# Refining a helical minibinder against a WXG100 protein

The target is a WXG100 family type VII secretion target from Clostridiaceae; the sequence used may be a single domain of it. Its binding site is a long, mostly helical surface where hydrophobic side chains alternate with polar and charged ones, with a loop tryptophan at one end.

Target sequence: MSSRSEIRFNFRTAIKQAERLETSASQLKKLANTSLENSLDTLSGSWKGENASAYIKKGVILQKDIAATSEELNRVAADIRRIAKRIYDAEMEALRIASKRDY

Starting two-helix binder: DRRELERRAEKAAIKGLARIFRTPRLLKKVKRLLRRLRSVDDDDDAMDIIEEILEYLAKIIKTVEKLIKLLKELASIIEALSRISS

A model of the two together, with the target as the first chain:
């Protein structure tokens, strides 16, 4: 069985997973910058004392870590797309050459 | 109860931090595998690397999906706390 067919099929799956990674990164960034940020801001304005400070501090750390991870997810997805396209293009060129040689 | 909501909020934040901490480790493994894939010249070795990449991507996506649920829970609890505090 041709491993080239398996490689092309797996790259379609890789592109699909890169898309899911990008969607997940967008959802994380949106939650961090809107829902979580707004909730933390509201709580800091209405909540006093050391207990509020402790929860807000943990939430701010989480917000920052989520934002950084979201950008890294997008960078990895871009790398997957770039390499998958190079390998797909190489496979299609090899198939084109092989079909010419059959004559 | 406010104390119960505070306990749930802290627990959700700790679980969220644990999950977000794991994600960069998984991403590093994928990036290393992508670099190896660029230099491989054997189709069977390339297939093994691609399968390993897809396996790690599935783990990353599952981890991120669970994290998204935790963030929605945390935001909801914090909003409830702000209503009690006002």
């Amino acid at each position: 069985m041709s491993s080239r067919s398996e490689i092309r099929f797996n790259f379609r799956t890789a592109i699909k997973q890169a898309e899911r990674l990008e969607t997940s990164a967008s959802q994380l960034k949106k939650l961090a910058n809107t829902s979580l940020e707004n909730s933390l801001d509201t709580l800091s304005g209405s909540w006093k004392g050391e207990n509020a400070s402790a929860y807000i501090k943990k939430g701010v750390i989480l917000q920052k870590d989520i934002a950084a991870t979201s950008e890294e997810l997008n960078r990895v997805a871009a790398d997957i797309r770039r390499i998958a396209k190079r390998i797909y293009d190489a496979e299609m060129e090899a198939l084109r050459i092989a079909s010419k040689r059959d004559y | 109860d406010r104390r119960e909501l505070e306990r749930r909020a802290e627990k959700a934040a700790i679980k969220g931090l644990a999950r977000i901490f794991r994600t960069p480790r998984l991403l590093k493994k994928v990036k290393r595998l992508l670099r190896r894939l660029r230099s491989v010249d054997d189709d069977d070795d390339a297939m093994d690397i691609i399968e390993e990449i897809l396996e790690y991507l599935a783990k990353i996506i599952k981890t991120v999906e669970k994290l998204i649920k935790l963030l929605k829970e945390l935001a909801s609890i914090i909003e409830a706390l702000s209503r009690i505090s006002s």

All structures and outcomes here are model predictions, untested by experiment. Each step mutates the parent, the best binder so far, and is compared with it. Mutated residues always belong to the binder.

## Leu34→Val/Leu37→Lys/Val64→Arg

This variant scores far below the starting design. In the parent, Leu34 and Leu37 cover the target's Ile80, Ile83 and Ile87, while Val64 sits against its Ser24, Leu28 and Leu73. The variant cannot be placed reliably. Long, charged side chains probably suit these largely hydrophobic patches poorly, though no single mutation can be blamed.

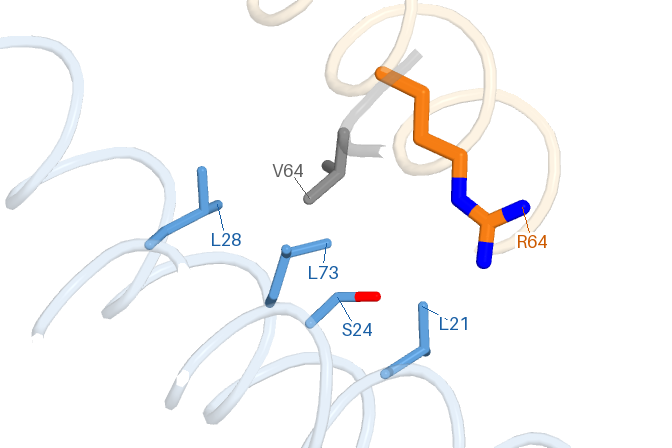
Val64→Arg, with the old side chain gray, the new one orange, and target Leu21, Ser24, Leu28 and Leu73 blue. Here and below, any dashes link polar atoms that lie close in one sampled model; only those that persist from model to model count as bonds in the text.

## Glu6→Phe/Glu65→Met/Ile68→Val

Computed binding goes down with these mutations. Originally, Glu6 rests on target Trp47, Glu65 forms a salt bridge with target Arg20, and Ile68 meets target Gln27 and Leu28. Methionine cannot keep the charge pair and valine has less reach, either of which may matter, but the new binding geometry is uncertain.

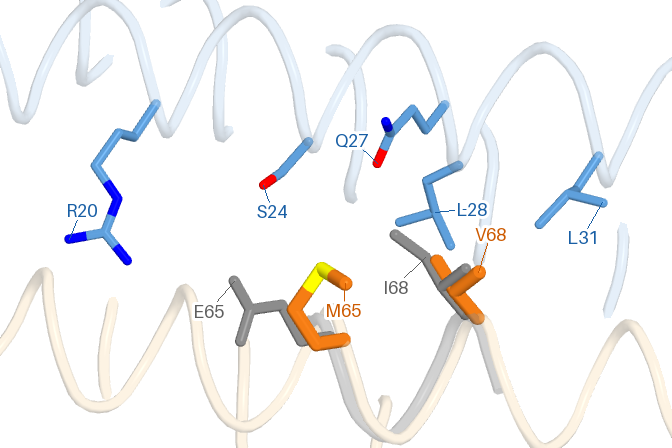
Ile68→Val and Glu65→Met beside target Arg20, Gln27 and Leu28.

## Arg2→Ile/Ser82→Phe

The pair underperforms in silico, so the starting design remains the parent. There, Arg2 lies against target Trp47 and Ser82 against target Thr42. Both replacements are more hydrophobic, but without a dependable model of the complex, the cause of the loss is unclear.

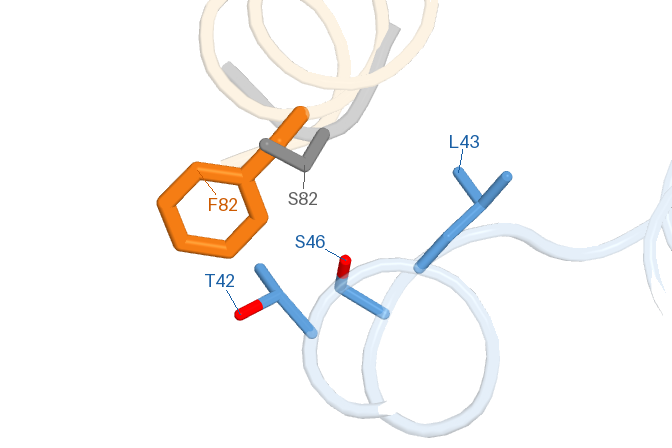
Ser82→Phe near target Thr42, Leu43 and Ser46.

## Ile50→Leu

Leu50 comes out ahead in the prediction and is carried forward. Isoleucine at this second-helix position only grazes target Asn10, whereas leucine reaches target Ile87. The two are the same size, so moving the branch away from the backbone probably improves the hydrophobic fit. Nearby, binder Leu54 takes over from Leu57 against target Gln17.

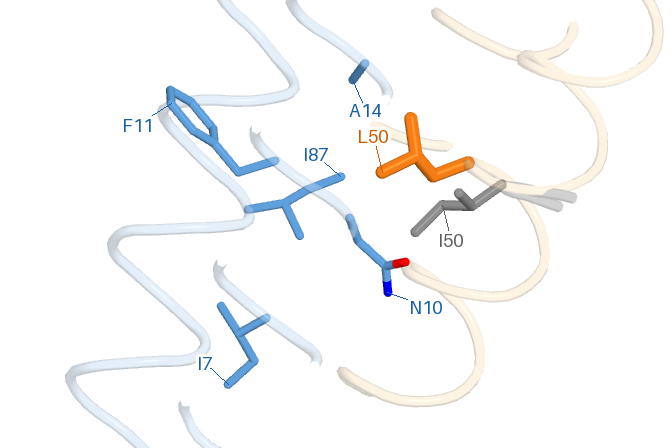
Ile50→Leu among target Asn10, Phe11 and Ile87.

## Lys31→Glu/Leu37→Pro/Ala58→Val

The modelled interaction gets much weaker, and no convincing complex emerges. In the parent, Lys31 pairs with target Glu72, Leu37 touches target Ile83 and Ile87 and has a backbone hydrogen bond with target Arg86, and Ala58 skims target Gln17. Glutamate would face a like charge, and proline probably distorts the first helix.

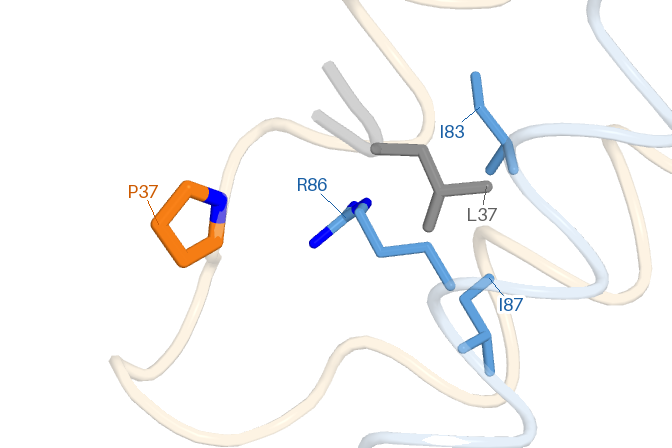
Leu37→Pro, overlaid on the parent's pose, with target Ile83, Arg86 and Ile87.

## Glu6→Val/Leu17→Phe/Leu34→Trp

This combination scores far below the parent, in which Glu6 contacts target Trp47 and Tyr55, Leu17 meets target Leu62, and Leu34 meets target Asp79. The aromatic replacements may be too bulky for the space between the helices, although the variant's placement is too uncertain to confirm this.

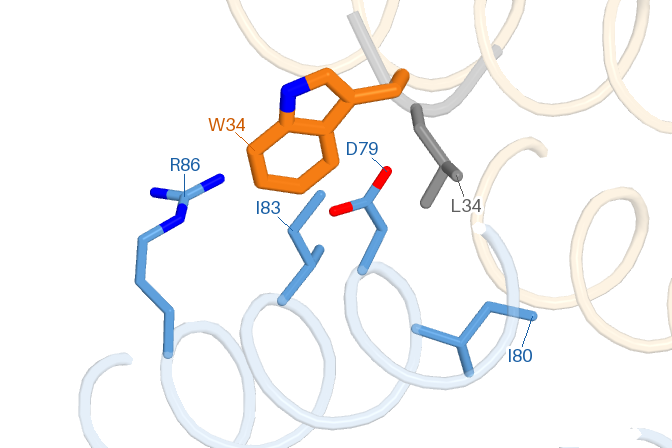
Leu34→Trp, superimposed on the parent's pose, with target Asp79, Ile80 and Ile83.

## Val30→Glu/Leu74→Ile/Ser82→Ala

Computed binding drops sharply, and the mutations are discarded. The original residues make only glancing contact with the target: Val30 with Val76, Leu74 with Leu36 and Leu62, and Ser82 around Thr42. These contacts explain little, and the variant has no reliable pose. A charge beside hydrophobic Val76 is one possible cost.

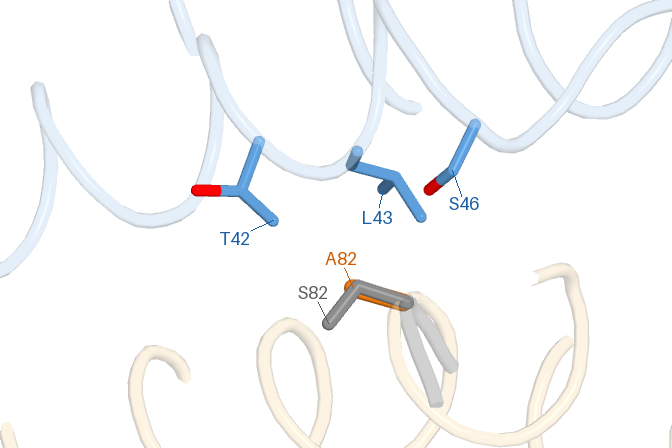
Ser82→Ala beside target Thr42, Leu43 and Ser46.

## Phe21→Arg/Val64→Ile

This pair outperforms the parent in silico and replaces it. Phe21 has no consistent partner, but Arg21 forms a salt bridge with target Asp65. Ile64 keeps valine's contacts with target Ser24 and Leu73, though not Leu28 in this model. Binder Ile14 and Leu17 also pick up target Lys58 and Ile61. The added charge pair plausibly helps, but its effect is not isolated.

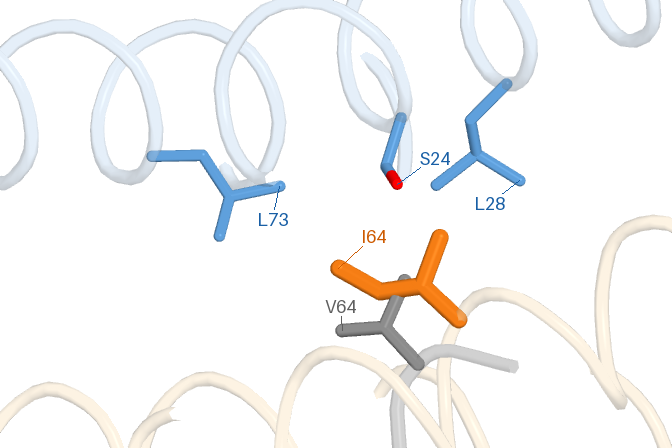
Val64→Ile facing target Ser24, Leu28 and Leu73.

## Gly16→Ala/Met47→Arg/Ile68→Met

The modelled interaction gets stronger, and all three mutations are kept. Ala16 settles against target Leu62, which glycine hardly reaches, and may also steady the helix. Arg47 trades methionine's packing on target Ile7 and Asn10 for a salt bridge with target Glu6. Like isoleucine, Met68 covers target Gln27, Leu28 and Leu31.

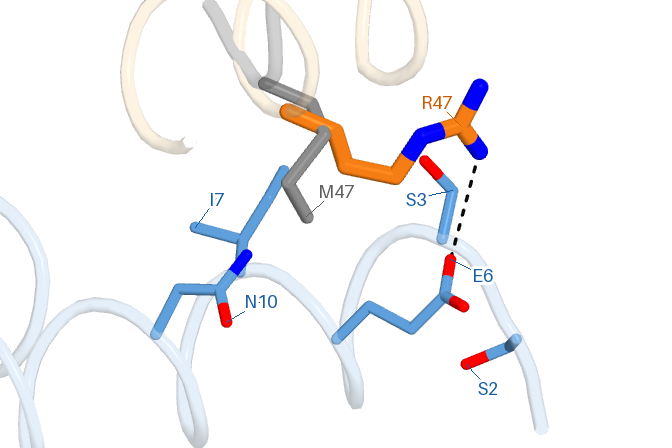
Met47→Arg near target Glu6, Ile7 and Asn10.

## Asp44→Leu/Leu57→Asn/Ile60→Val

This variant falls far behind in the prediction. Leu44 loses aspartate's hydrogen bond to target Ser3. Asn57 hydrogen-bonds to target Gln17 and still meets Leu21, but gives up leucine's contact with target Ile80. Position 60 stays peripheral. A polar amide in a partly hydrophobic seam may contribute to the loss.

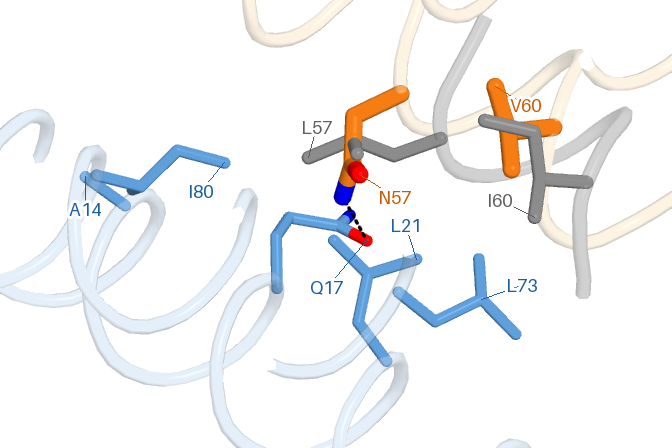
Leu57→Asn and Ile60→Val with target Gln17, Leu21, Leu73 and Ile80.

## Leu71→Ile

Ile71 scores about level with the parent and is not adopted. Leucine spans target Leu31, Leu62 and Ile66, while isoleucine retains only Ile66. The position seems to tolerate this change of hydrophobic shape despite the reduced contact.

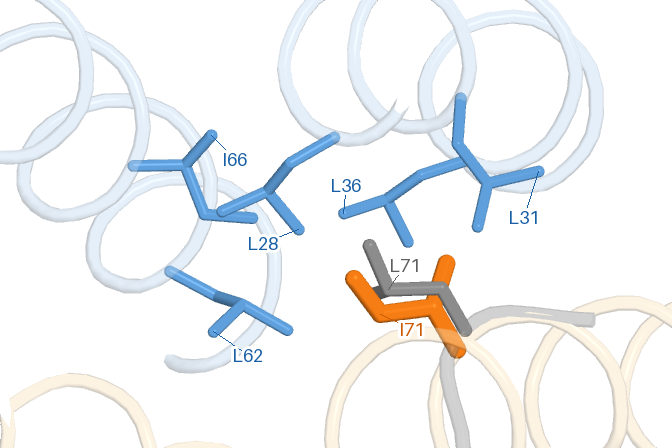
Leu71→Ile among target Leu31, Leu62 and Ile66.

## Leu34→Ile

Computed binding goes down steeply with Ile34. Leucine nestles against target Ile80 and Ile83, whereas isoleucine merely brushes target Val76. The distant salt bridge between binder Glu10 and target Lys58 also disappears, and binder Arg38 now pairs with target Asp79, suggesting that the whole binder shifts. Branching next to the backbone may fit badly here, consistent with the earlier variant containing Val34.

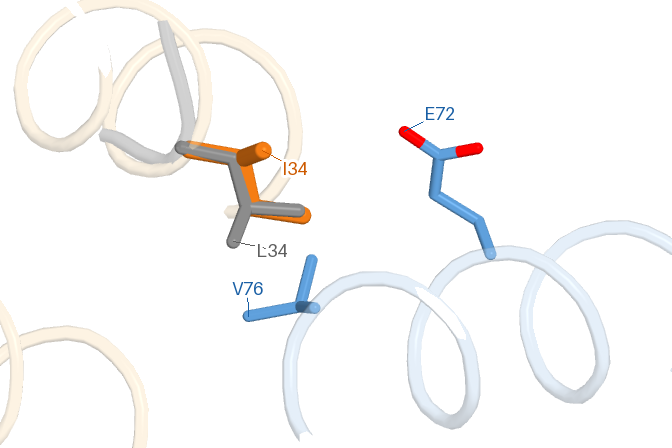
Leu34→Ile, with the parent laid onto the new pose, near target Glu72 and Val76.

## Ser82→Pro

Pro82 underperforms by a wide margin in silico. Serine only lightly touches target Thr42 and Ser46, so losing that contact hardly explains the drop. Proline lacks the backbone hydrogen-bond donor a helix needs and may disturb the second helix. Remote contacts vanish too, including those of binder Leu37 and Leu50 with target Phe11.

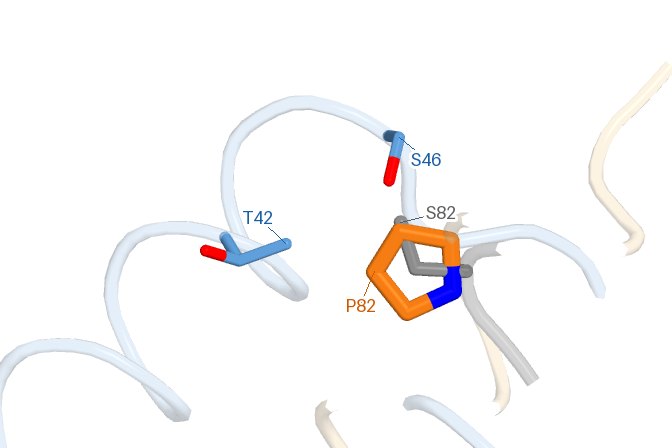
Ser82→Pro next to target Thr42 and Ser46.

## Glu10→Thr/Arg38→Asp/Ala46→Val

This set scores above the parent and is carried forward. Arg38 sits close to the like charge of target Arg86; Asp38 instead forms salt bridges with target Arg82 and Arg86 while staying against Ile83. Val46 makes fuller contact with target Ile7 than alanine does. Together, these gains may outweigh the salt bridge to target Lys58 that Thr10 gives up.

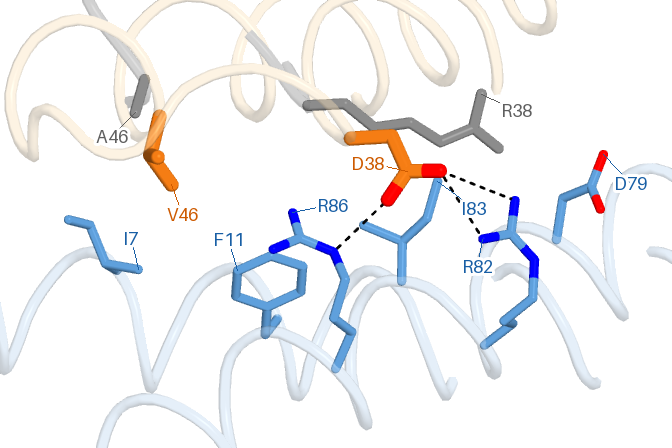
Arg38→Asp and Ala46→Val with target Ile7, Arg82, Ile83 and Arg86.

## Leu27→Ile/Arg47→Lys/Glu79→Phe

The modelled interaction is essentially unchanged, so the parent stays. Ile27 holds target Glu72 and Leu73 but loses Val76. Lys47 preserves the positive charge near target Glu6, forming a salt bridge with it, and neither residue at binder position 79 engages the target steadily. Conservative changes at the contacting positions probably explain the tie.

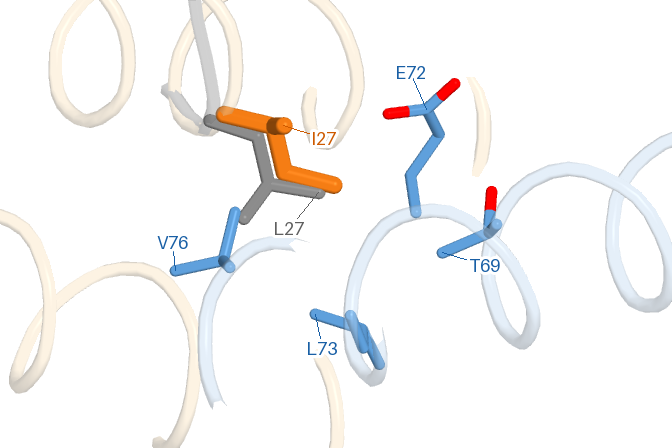
Leu27→Ile beside target Glu72, Leu73 and Val76.

## Ala13→Ile/Ile78→Thr

Computed binding goes up, making this variant the parent. Ala13 contacts only target Tyr55, while the larger Ile13 also reaches target Lys58, Gly59 and Leu62. Thr78 gives up isoleucine's contact with Tyr55, but hydrogen-bonds to target Ser39 and rests against Thr42. Fuller packing and a better polar match may both contribute.

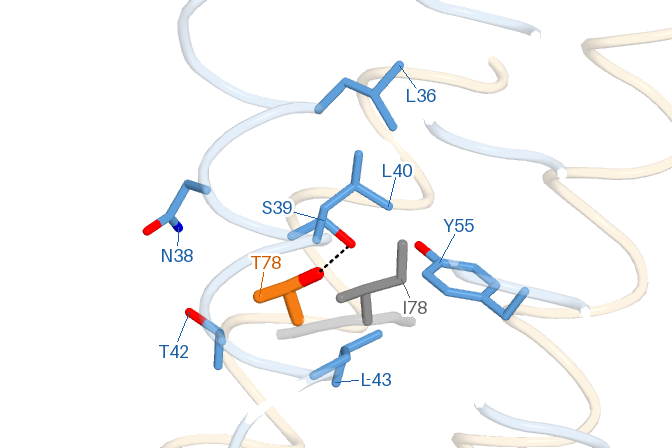
Ile78→Thr near target Ser39, Thr42 and Tyr55.

## Leu27→Thr/Ser82→Lys/Ser85→Val

The variant comes out about even in the prediction and is not kept. Thr27 loses target Leu73 but retains Glu72 and Val76. Lys82 and Val85 lie against target Thr42 and Ser46, which the serines scarcely reach. Small gains and losses may cancel, or each may matter little.

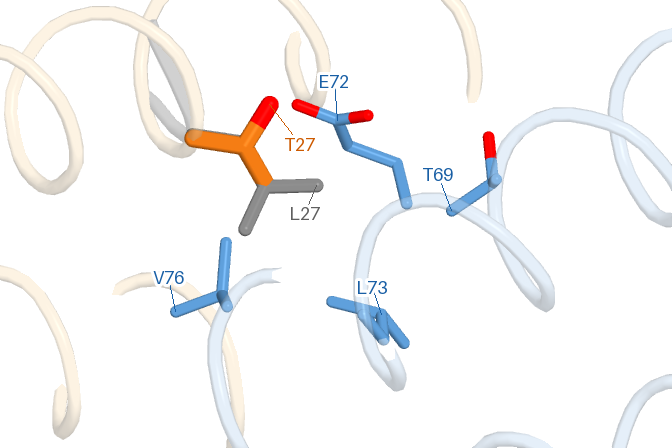
Leu27→Thr facing target Glu72, Leu73 and Val76.

## The resulting design and what the target favors

The best design scores far above the start and has a confidently predicted interface. It carries Glu10→Thr/Ala13→Ile/Gly16→Ala/Phe21→Arg/Arg38→Asp in the first helix and Ala46→Val/Met47→Arg/Ile50→Leu/Val64→Ile/Ile68→Met/Ile78→Thr in the second.

Final sequence: DRRELERRATKAIIKALARIRRTPRLLKKVKRLLRRLDSVDDDDDVRDILEEILEYLAKIIKTIEKLMKLLKELASITEALSRISS

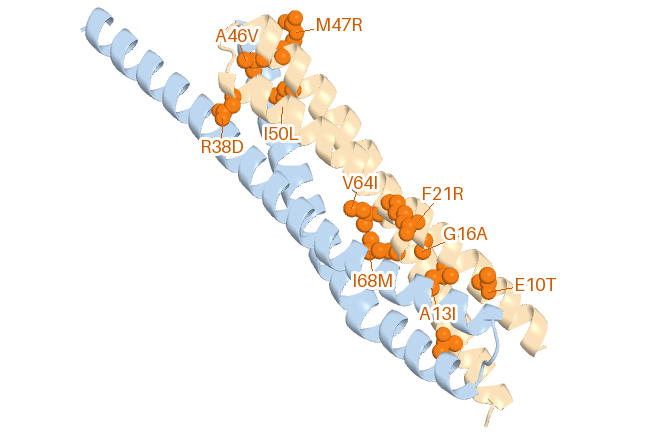
The final complex, with the target pale blue, the binder pale orange, and side chains that differ from the start as orange spheres.

The predictions favor a long aliphatic face on both binder helices. On the first, Ile13, Ala16, Leu17 and Ile20 surround target Leu62, while Leu27, Leu34 and Leu37 follow the target from Leu73 to Ile83. On the second, Val46, Leu50, Leu54, Leu57, Ile61, Ile64, Met68 and Leu71 track the target from Ile7 to Leu31. Shape matters: single mutations favor leucine over isoleucine at binder position 50 and especially at 34, whereas 71 and apparently 27 are more forgiving.

Along the edges, the favored designs match the target's polar groups: binder Arg21 with Asp65, Lys31 with Glu72, Asp38 with Arg82 and Arg86, Glu65 with Arg20, Thr78 with Ser39, and a positive residue at 47 with Glu6. Support for these pairings comes from combined mutations, so their individual worth is uncertain.

The predictions argue against proline in the helices, even at a lightly contacting position such as 82. More tentatively, they disfavor charged or polar side chains at binder positions 30, 37, 57 and 64, and bulky aromatics at 17 and 34.